The target is a Roadblock/LAMTOR2 domain-containing protein from Nitrospirota, possibly just one domain of it.

Target sequence: METQGAVGAIFLDREGEEIAHYTSLSGDEMKLMGAHYGIVWLEIEAMVSRHLAASAAEAIFAAEKGICLMRPVQKEYMVLLLVNPSEGIGQARRWLRWAAAEIQKEI

Starting minibinder sequence: MSKQDKEILEFLQSNEVPIPVLDENGEDFDLDDEAYQELYDIYEKYIKPFADKLYLVVEKDEDN

The predicted pose of the binder on its target:
């Protein structure tokens, strides 16, 4: 019972490749979403770094299917969380931060 | 659902706000026209096919 309202979570490396995932979705759907949002994050990070002298700290994408939240882990990893619409956004953000901290301990 | 969750949902239901960019304190992060155009291009190319809205939080390059 790590989250209520969460649909899945994906850990990605610096190149956007999946390290691990947790999901109630099929693995194929999760892989597709991870690859897609991984590319999007890298594009956003490059723009932010180049133009703003800043780093992307968190991105929230909203769609009919749900909400996707992403944040970096020590510059080399990214964690992505999917949640149902209008459920647990604050819990999801706290869970995301907790997951990032746990990954950091292991690396 | 928290107040912050409601604000995000209200943004997502709005048709008027293109792409919010905020710092970690919740204050608007000003973008010049060139930066905004690049972000909008990323949105149209990669985000729009899968999502309607983007809410972006940025952080200056230093830790506290």
């Amino acid at each position: 019972m790590e989250t209520q309202g969460a649909v899945g979570a994906i850990f990605l490396d610096r190149e956007g490749e999946e390290i691990a995932h947790y999901t109630s979705l099929s693995g194929d759907e999760m892989k597709l979403m991870g690859a897609h949002y991984g590319i999007v994050w890298l594009e956003i990070e490059a723009m932010v770094s180049r133009h703003l002298a800043a780093s992307a700290a968190e991105a929230i994408f909203a769609a009919e299917k749900g909400i996707c939240l992403m944040r970096p882990v020590q510059k080399e990893y990214m964690v992505l969380l999917l949640v149902n619409p209008s459920e647990g956004i604050g819990q999801a953000r706290r869970w995301l931060r907790w997951a990032a901290a746990e990954i950091q301990k292991e690396i | 659902m928290s107040k912050q969750d409601k604000e995000i949902l209200e943004f997502l239901q709005s048709n008027e706000v293109p792409i919010p960019v905020l710092d970690e304190n919740g204050e608007d992060f000003d973008l010049d026209d060139e930066a905004y155009q690049e972000l909008y291009d990323i949105y149209e190319k990669y985000i729009k096919p899968f999502a309607d809205k983007l809410y972006l939080v940025v952080e200056k390059d230093e830790d506290n």

All structures and binding effects here were predicted from computer models, not measured.

Ile42Val/Lys53Trp in the binder gave a likely poorer binder than the starting design, which remained the baseline. In the binder's second helix, Ile42 had touched the target's Glu43, Ile44 and Met47, whereas the shorter valine reached only Glu43. In the second strand, Trp53 kept the backbone hydrogen bond to target Ala62 and added packing there. The lost hydrophobic contact is a plausible cause, although the edits were not tested separately.

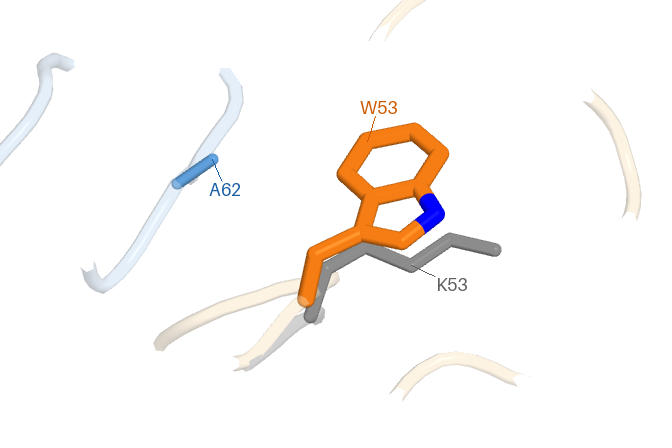
Lys53Trp beside target Ala62, with the old side chain in gray, the new one in orange and target residues in blue. Dashes in these pictures mark polar contacts in a single prediction; the description keeps to bonds found in a majority of the models.

The predicted effect of Leu12Met on binding was neutral, and the baseline stood. Leu12, in the binder's first helix, had only grazed the target's Ala62 and Ile67. The longer, flexible methionine settled against target Ile60 and Ala62, but the closer fit brought no evident benefit.

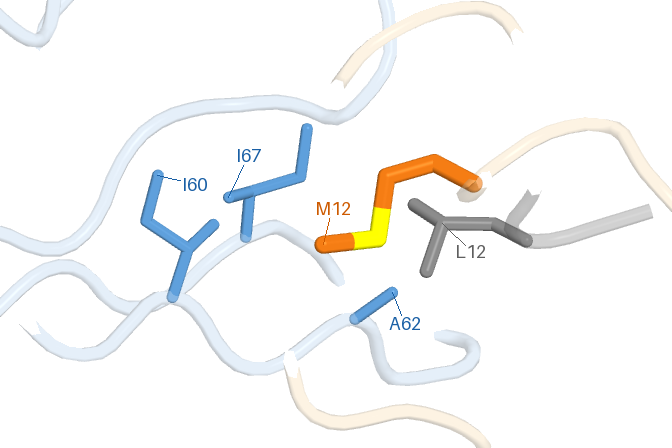
Leu12Met with target Ile60, Ala62 and Ile67.

The binder was next changed by Met1Arg/Glu24Leu, with no net effect expected on binding, and the mutant was set aside. At the binder's N terminus, methionine had no stable partner and arginine merely brushed target Arg93. In a binder loop, Glu24 had rested on target Ala57, a contact that leucine weakened. Both positions appeared peripheral.

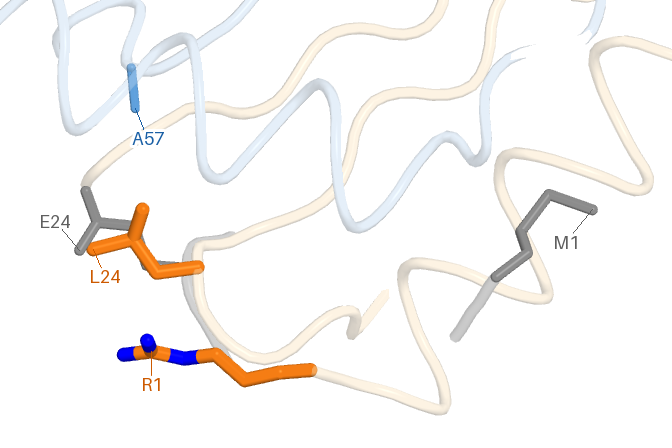
Met1Arg/Glu24Leu near target Ala57, with the old binder laid onto the new pose.

Phe29Lys left the binder likely on par with the baseline and was not kept. The phenylalanine ring, in a binder loop, had lain against the target's Leu52 and Ala54, while lysine found no lasting contact. Either this hydrophobic patch contributed little, or new packing elsewhere, such as binder Glu59 on target Ala57, made up for it.

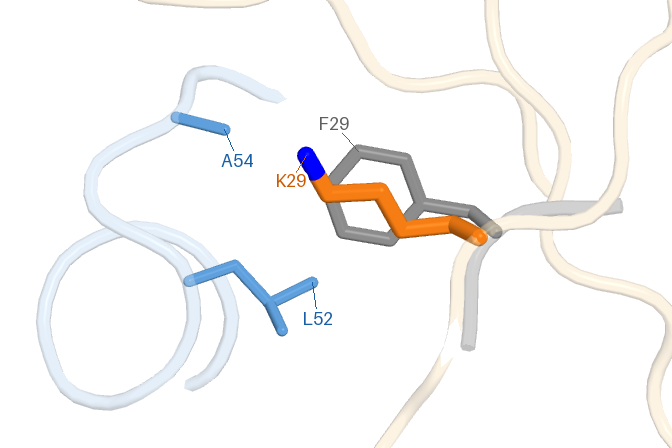
Phe29Lys with target Leu52 and Ala54.

The computed effect of Leu56Asn/Glu59Leu on binding was negative, so the baseline was retained. Both edits lay in the binder's second strand, where Leu56 had packed against target Ile44 and Glu59 had paired its backbone with target Ser55. Neither replacement held a contact. The binder shifted, losing its backbone bonds to target Ala62 and meeting target Ile60 through Pro20 of its first strand. Polar asparagine suits a hydrophobic partner poorly and may have loosened the strand, though the other edit could share the blame.

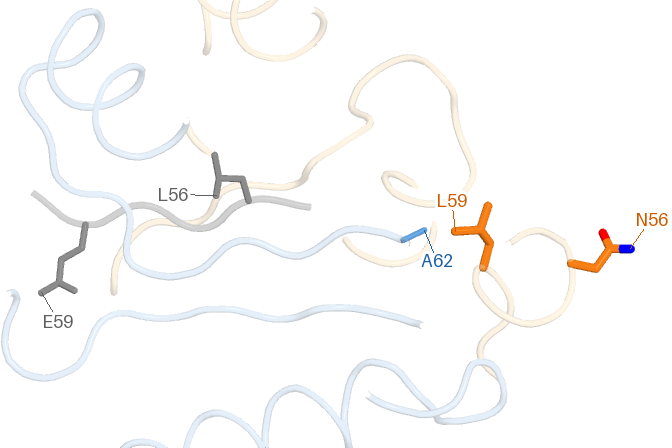
Leu56Asn/Glu59Leu and target Ala62, with the old binder laid onto the new pose.

Ala35Ser came next, with no net change in predicted binding and no change of baseline. Ala35, in the binder's second helix, had sat against target His51. Serine made only glancing contact with the target's Met47, His51 and Leu52, suggesting that a small polar group was tolerated here without adding anything.

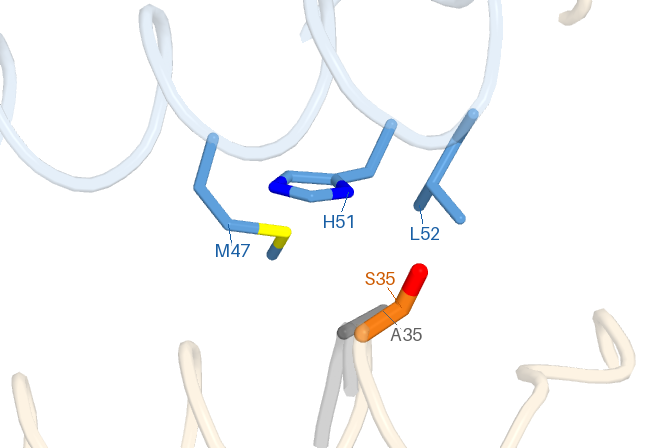
Ala35Ser with target Met47, His51 and Leu52.

Val57Ile/Glu59Arg produced a likely better binder, which became the baseline. In the binder's second strand, isoleucine preserved valine's backbone bonds to the target's Ala57 and Glu58 and its packing on Glu58. Arg59 kept the backbone bond to target Ser55 and added packing on target Ala57, despite bringing a positive charge close to target Arg71. Isoleucine favors strands and arginine has a long aliphatic stem, so either might have reinforced the pairing.

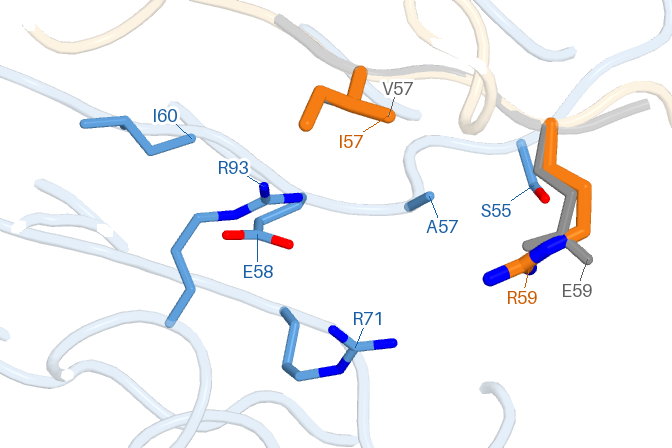
Val57Ile/Glu59Arg with target Ser55, Ala57, Glu58, Ile60, Arg71 and Arg93.

The effect of Ala35Val/Leu56Ala on modelled binding was strongly negative, and the mutant was dropped. The binder's helical Ala35 had touched target His51, and its strand residue Leu56 had touched target Ile44. The mutant could not be placed reliably on the target, so its contacts are unknown. Branched valine may have crowded a site that accepted alanine and serine, or shortening Leu56 may have removed a hydrophobic anchor.

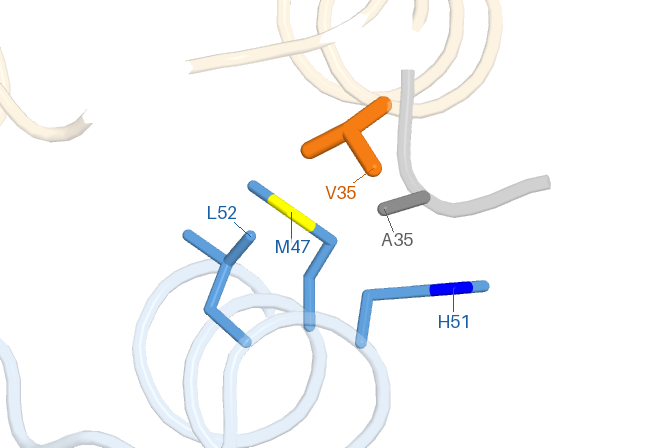
Ala35Val with target Met47, His51 and Leu52.

The binder was then altered by Gln4Ser/Phe29Leu, which made no net difference to expected binding and was not carried forward. In the binder's first helix, serine formed a hydrogen bond to target Arg93, which Gln4 had only skimmed in this baseline. In the loop, leucine retained little of Phe29's packing on target Leu52. The effects might have cancelled, but the earlier lysine had also suggested that the ring was dispensable.

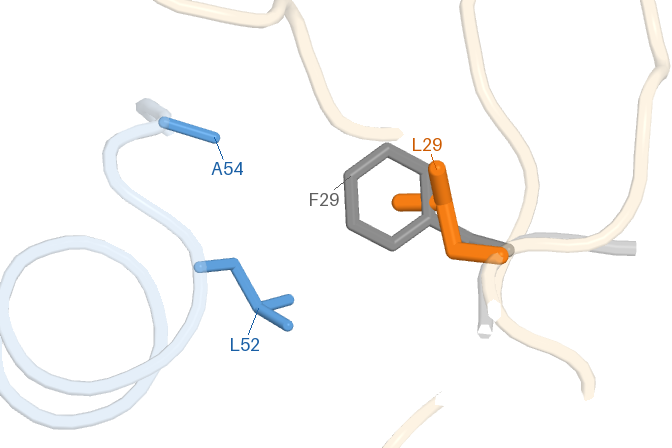
Phe29Leu with target Leu52 and Ala54.

Glu38His/Asp52Ser made the binder likely better than the baseline, and both edits were adopted. In the binder's second helix, histidine gave up Glu38's salt bridge to target Arg50 but still packed against the target's Met47 and His51 and hydrogen-bonded to His51. At the start of the second strand, Asp52 had bonded to target Tyr37 and touched target Ala63; serine instead bonded to the backbone of target Ala62. Binder Ile42 also gained packing on target Met47. Tighter strand pairing may have outweighed the lost salt bridge, although neither edit was tested alone.

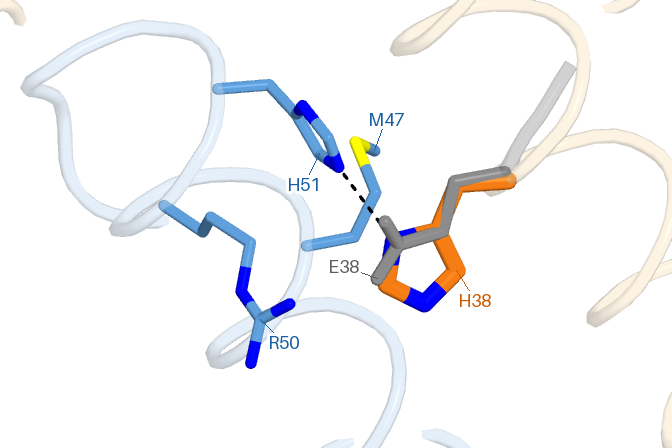
Glu38His with target Met47, Arg50 and His51.

The predicted effect of Ile57Val/Arg59Glu on binding was negative, and the baseline kept Ile57 and Arg59. Restoring these original strand residues preserved the backbone pairing with the target's Ser55, Ala57 and Glu58, but removed the packing of binder position 59 on target Ala57. Relieving the like-charge approach to target Arg71 evidently did not compensate. The isoleucine and arginine pair was thus favored in two different backgrounds.

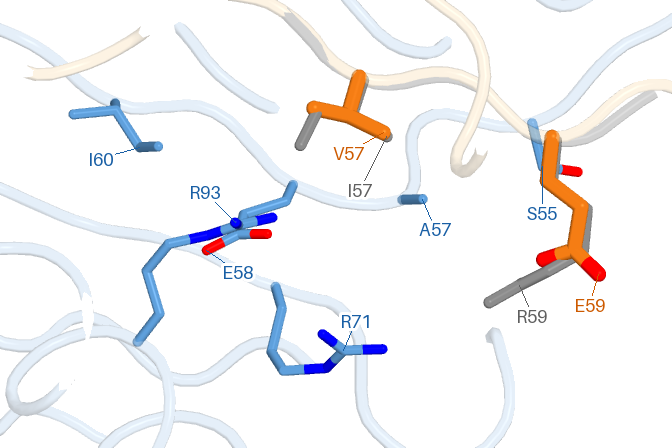
Ile57Val/Arg59Glu with target Ser55, Ala57, Glu58, Ile60, Arg71 and Arg93.

With Ile8Leu/Ile57Gln, what followed for computed binding was severe impairment, and the mutant was discarded. In the binder's first helix, leucine kept Ile8's contacts with the target's Ile60 and Ile89 but lost the one with Arg93. In the strand, Gln57 maintained the backbone bonds yet no longer packed against target Glu58. Backbone pairing alone was apparently insufficient, though the loss cannot be divided between the edits.

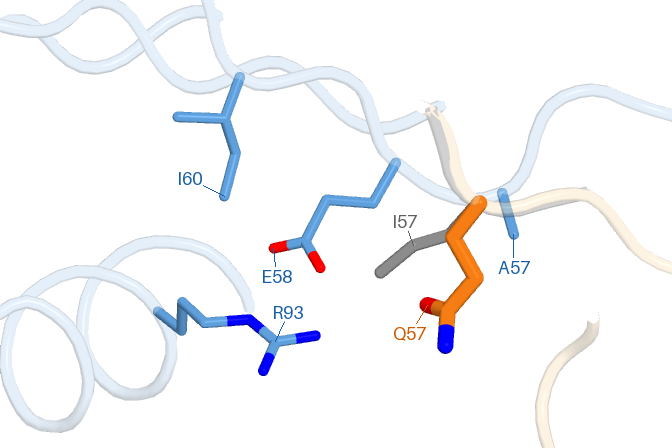
Ile57Gln with target Ala57, Glu58, Ile60 and Arg93.

Glu24Tyr/Val58Thr yielded a likely poorer binder than the baseline and was not retained. In the binder's loop, tyrosine lost Glu24's contact with target Ala57, and binder Arg59 lost its packing there too. In the strand, Thr58 still touched target Val48, as valine had, but brought a hydroxyl to a hydrophobic contact. Since leucine at binder position 24 had been tolerated, threonine is a reasonable suspect, without tyrosine being cleared.

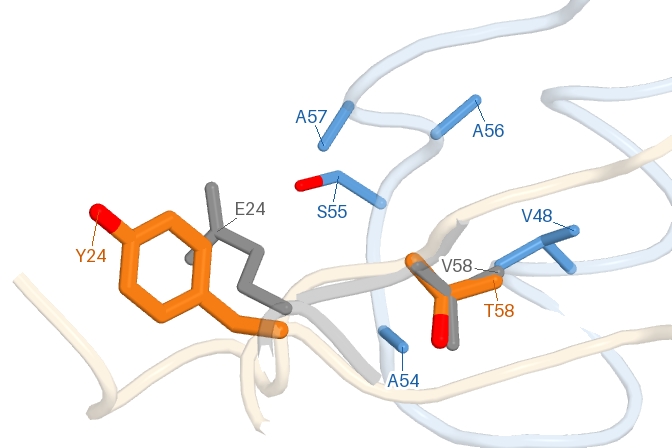
Glu24Tyr/Val58Thr with target Val48, Ala54, Ser55, Ala56 and Ala57.

The effect of Leu54Gln on predicted binding was strongly negative, leaving the baseline in place. Leu54, in the binder's second strand, had packed against the target's Ala59 and Phe61, and glutamine retained only the Phe61 contact. This single edit tied the outcome to one position. The likely cost was placing a polar amide against a hydrophobic surface that could not satisfy its hydrogen bonds.

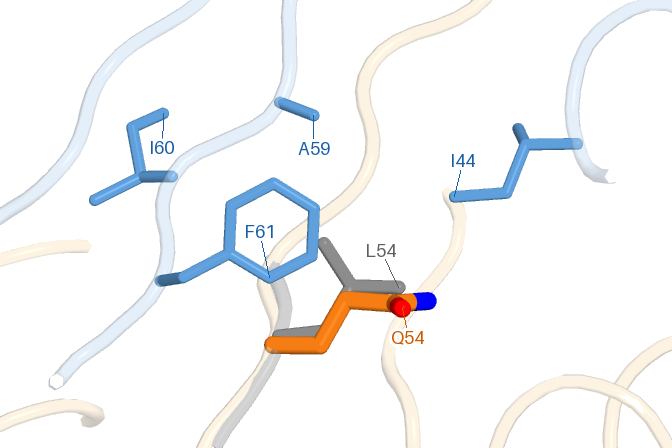
Leu54Gln with target Ile44, Ala59, Ile60 and Phe61.

The binder was changed by Lys60Glu, with no net effect on modelled binding, so Lys60 stayed. At this end of the binder's second strand, both side chains only brushed the target's Ala53 and Ala54. Reversing the charge probably mattered little because neither had a charged partner on the target.

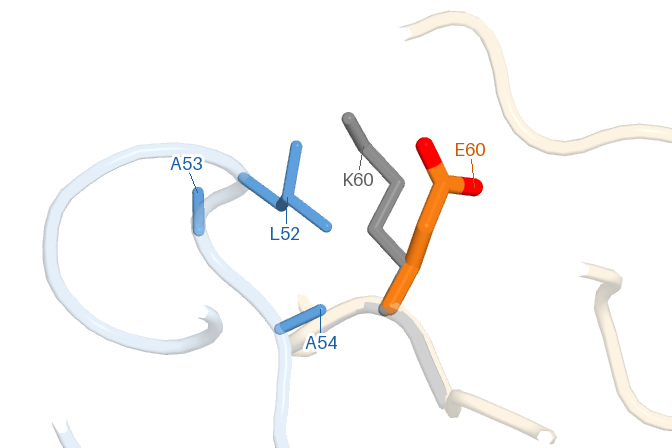
Lys60Glu with target Leu52, Ala53 and Ala54.

Pro20Ala gave a likely better binder, which took over as the baseline. Neither residue, in the binder's first strand, made lasting contact with the target. Elsewhere, binder Leu12 gained packing on target Ala62 while binder Leu54 lost it on target Ala59, which does not readily explain the result. Proline lacks a backbone amide hydrogen and often distorts strands, so alanine may have steadied the binder's own fold.

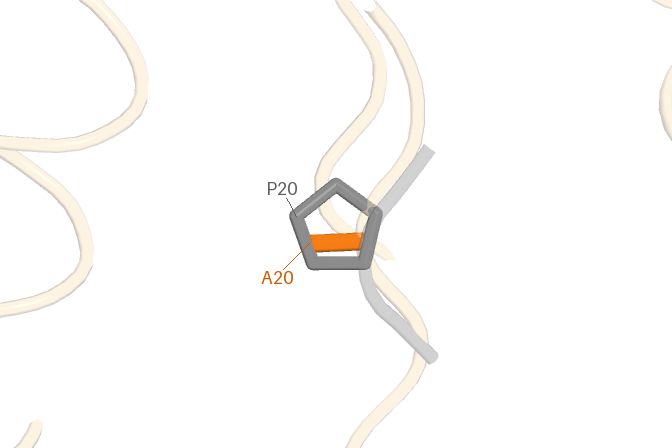
Pro20Ala, with no target residue close enough to be drawn.

The expected effect of Lys53Gln/Leu56Lys on binding was strongly negative, and neither edit was kept. In the binder's second strand, Lys53 had bonded to and packed against target Ala62, while Leu56 had packed against target Ile44. Gln53 only grazed target Leu32, and Lys56 had no stable partner. The binder moved, pairing Pro18 and Ala20 with the target's strand instead. Every mutant that replaced Leu56 had a shifted or unreliable pose, which points to an anchoring role, although each also carried another edit.

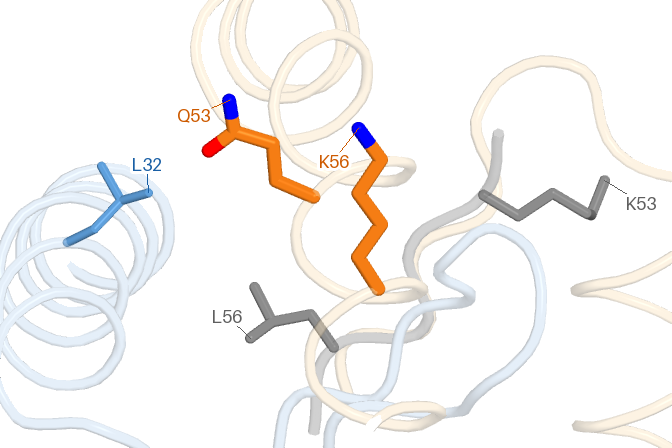
Lys53Gln/Leu56Lys and target Leu32, with the old binder laid onto the new pose.

The binder was changed by Ile47Met/Ile57Asn, which impaired predicted binding and left the baseline unchanged. In the binder's second helix, methionine preserved Ile47's contacts with the target's Val40 and Phe61. In the strand, Asn57 kept its backbone bonds but, like glutamine earlier, lost the packing on target Glu58. Binder His38 also lost its hydrogen bond to target His51. The parallel suggests that binder position 57 prefers a branched hydrophobic residue, though methionine may have contributed.

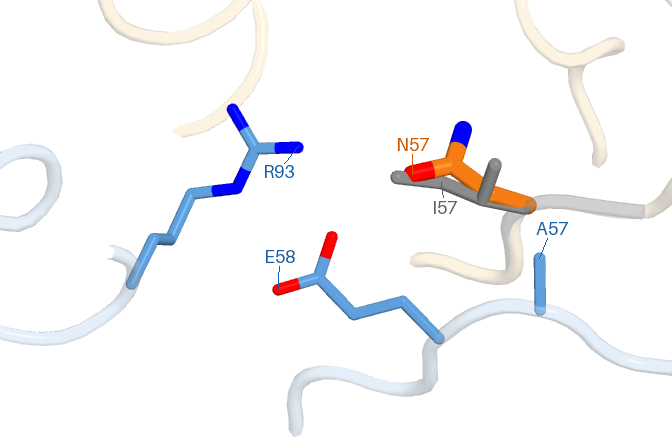
Ile57Asn with target Ala57, Glu58 and Arg93.

The best design overall carried Pro20Ala/Glu38His/Asp52Ser/Val57Ile/Glu59Arg. It was predicted to bind far better than the starting design, with a confidently modelled interface.

Final sequence: MSKQDKEILEFLQSNEVPIAVLDENGEDFDLDDEAYQHLYDIYEKYIKPFASKLYLIVRKDEDN

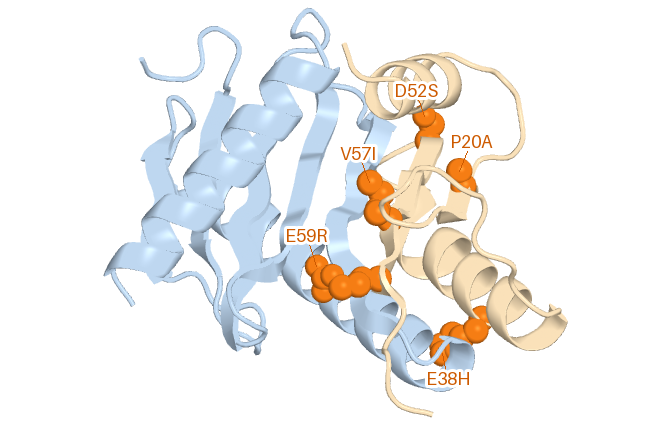
The whole final complex, with the target in pale blue, the binder in pale orange and the side chains that differ from the start as orange spheres.

The predictions favor a binder that pairs a strand, here residues 52 to 59, with the target's backbone from Ser55 to Ala62, and supports that pairing with hydrophobic side chains. The clearest requirement is a nonpolar residue such as binder Leu54 against target Phe61. Paired edits also support binder Leu56 against target Ile44, Val58 against target Val48, and Ile57 against target Glu58. Isoleucine at 57 with arginine at 59 is favored, as are histidine at 38 with serine at 52, and alanine over proline at 20.

Around the strand, the models favor keeping binder Ile42 against the target's Ile44 and Met47, a hydrophobic residue at 47 against target Val40 and Phe61, a small residue at 35 beside target His51, and Ile8 against target Ile60 and Ile89. Binder positions 1, 4, 12, 29 and 60 appear more forgiving, and charge pairing seems less important than packing. The main things to avoid are polar or charged replacements at binder positions 54, 56, 57 and 58, and shorter side chains at 42 and 56.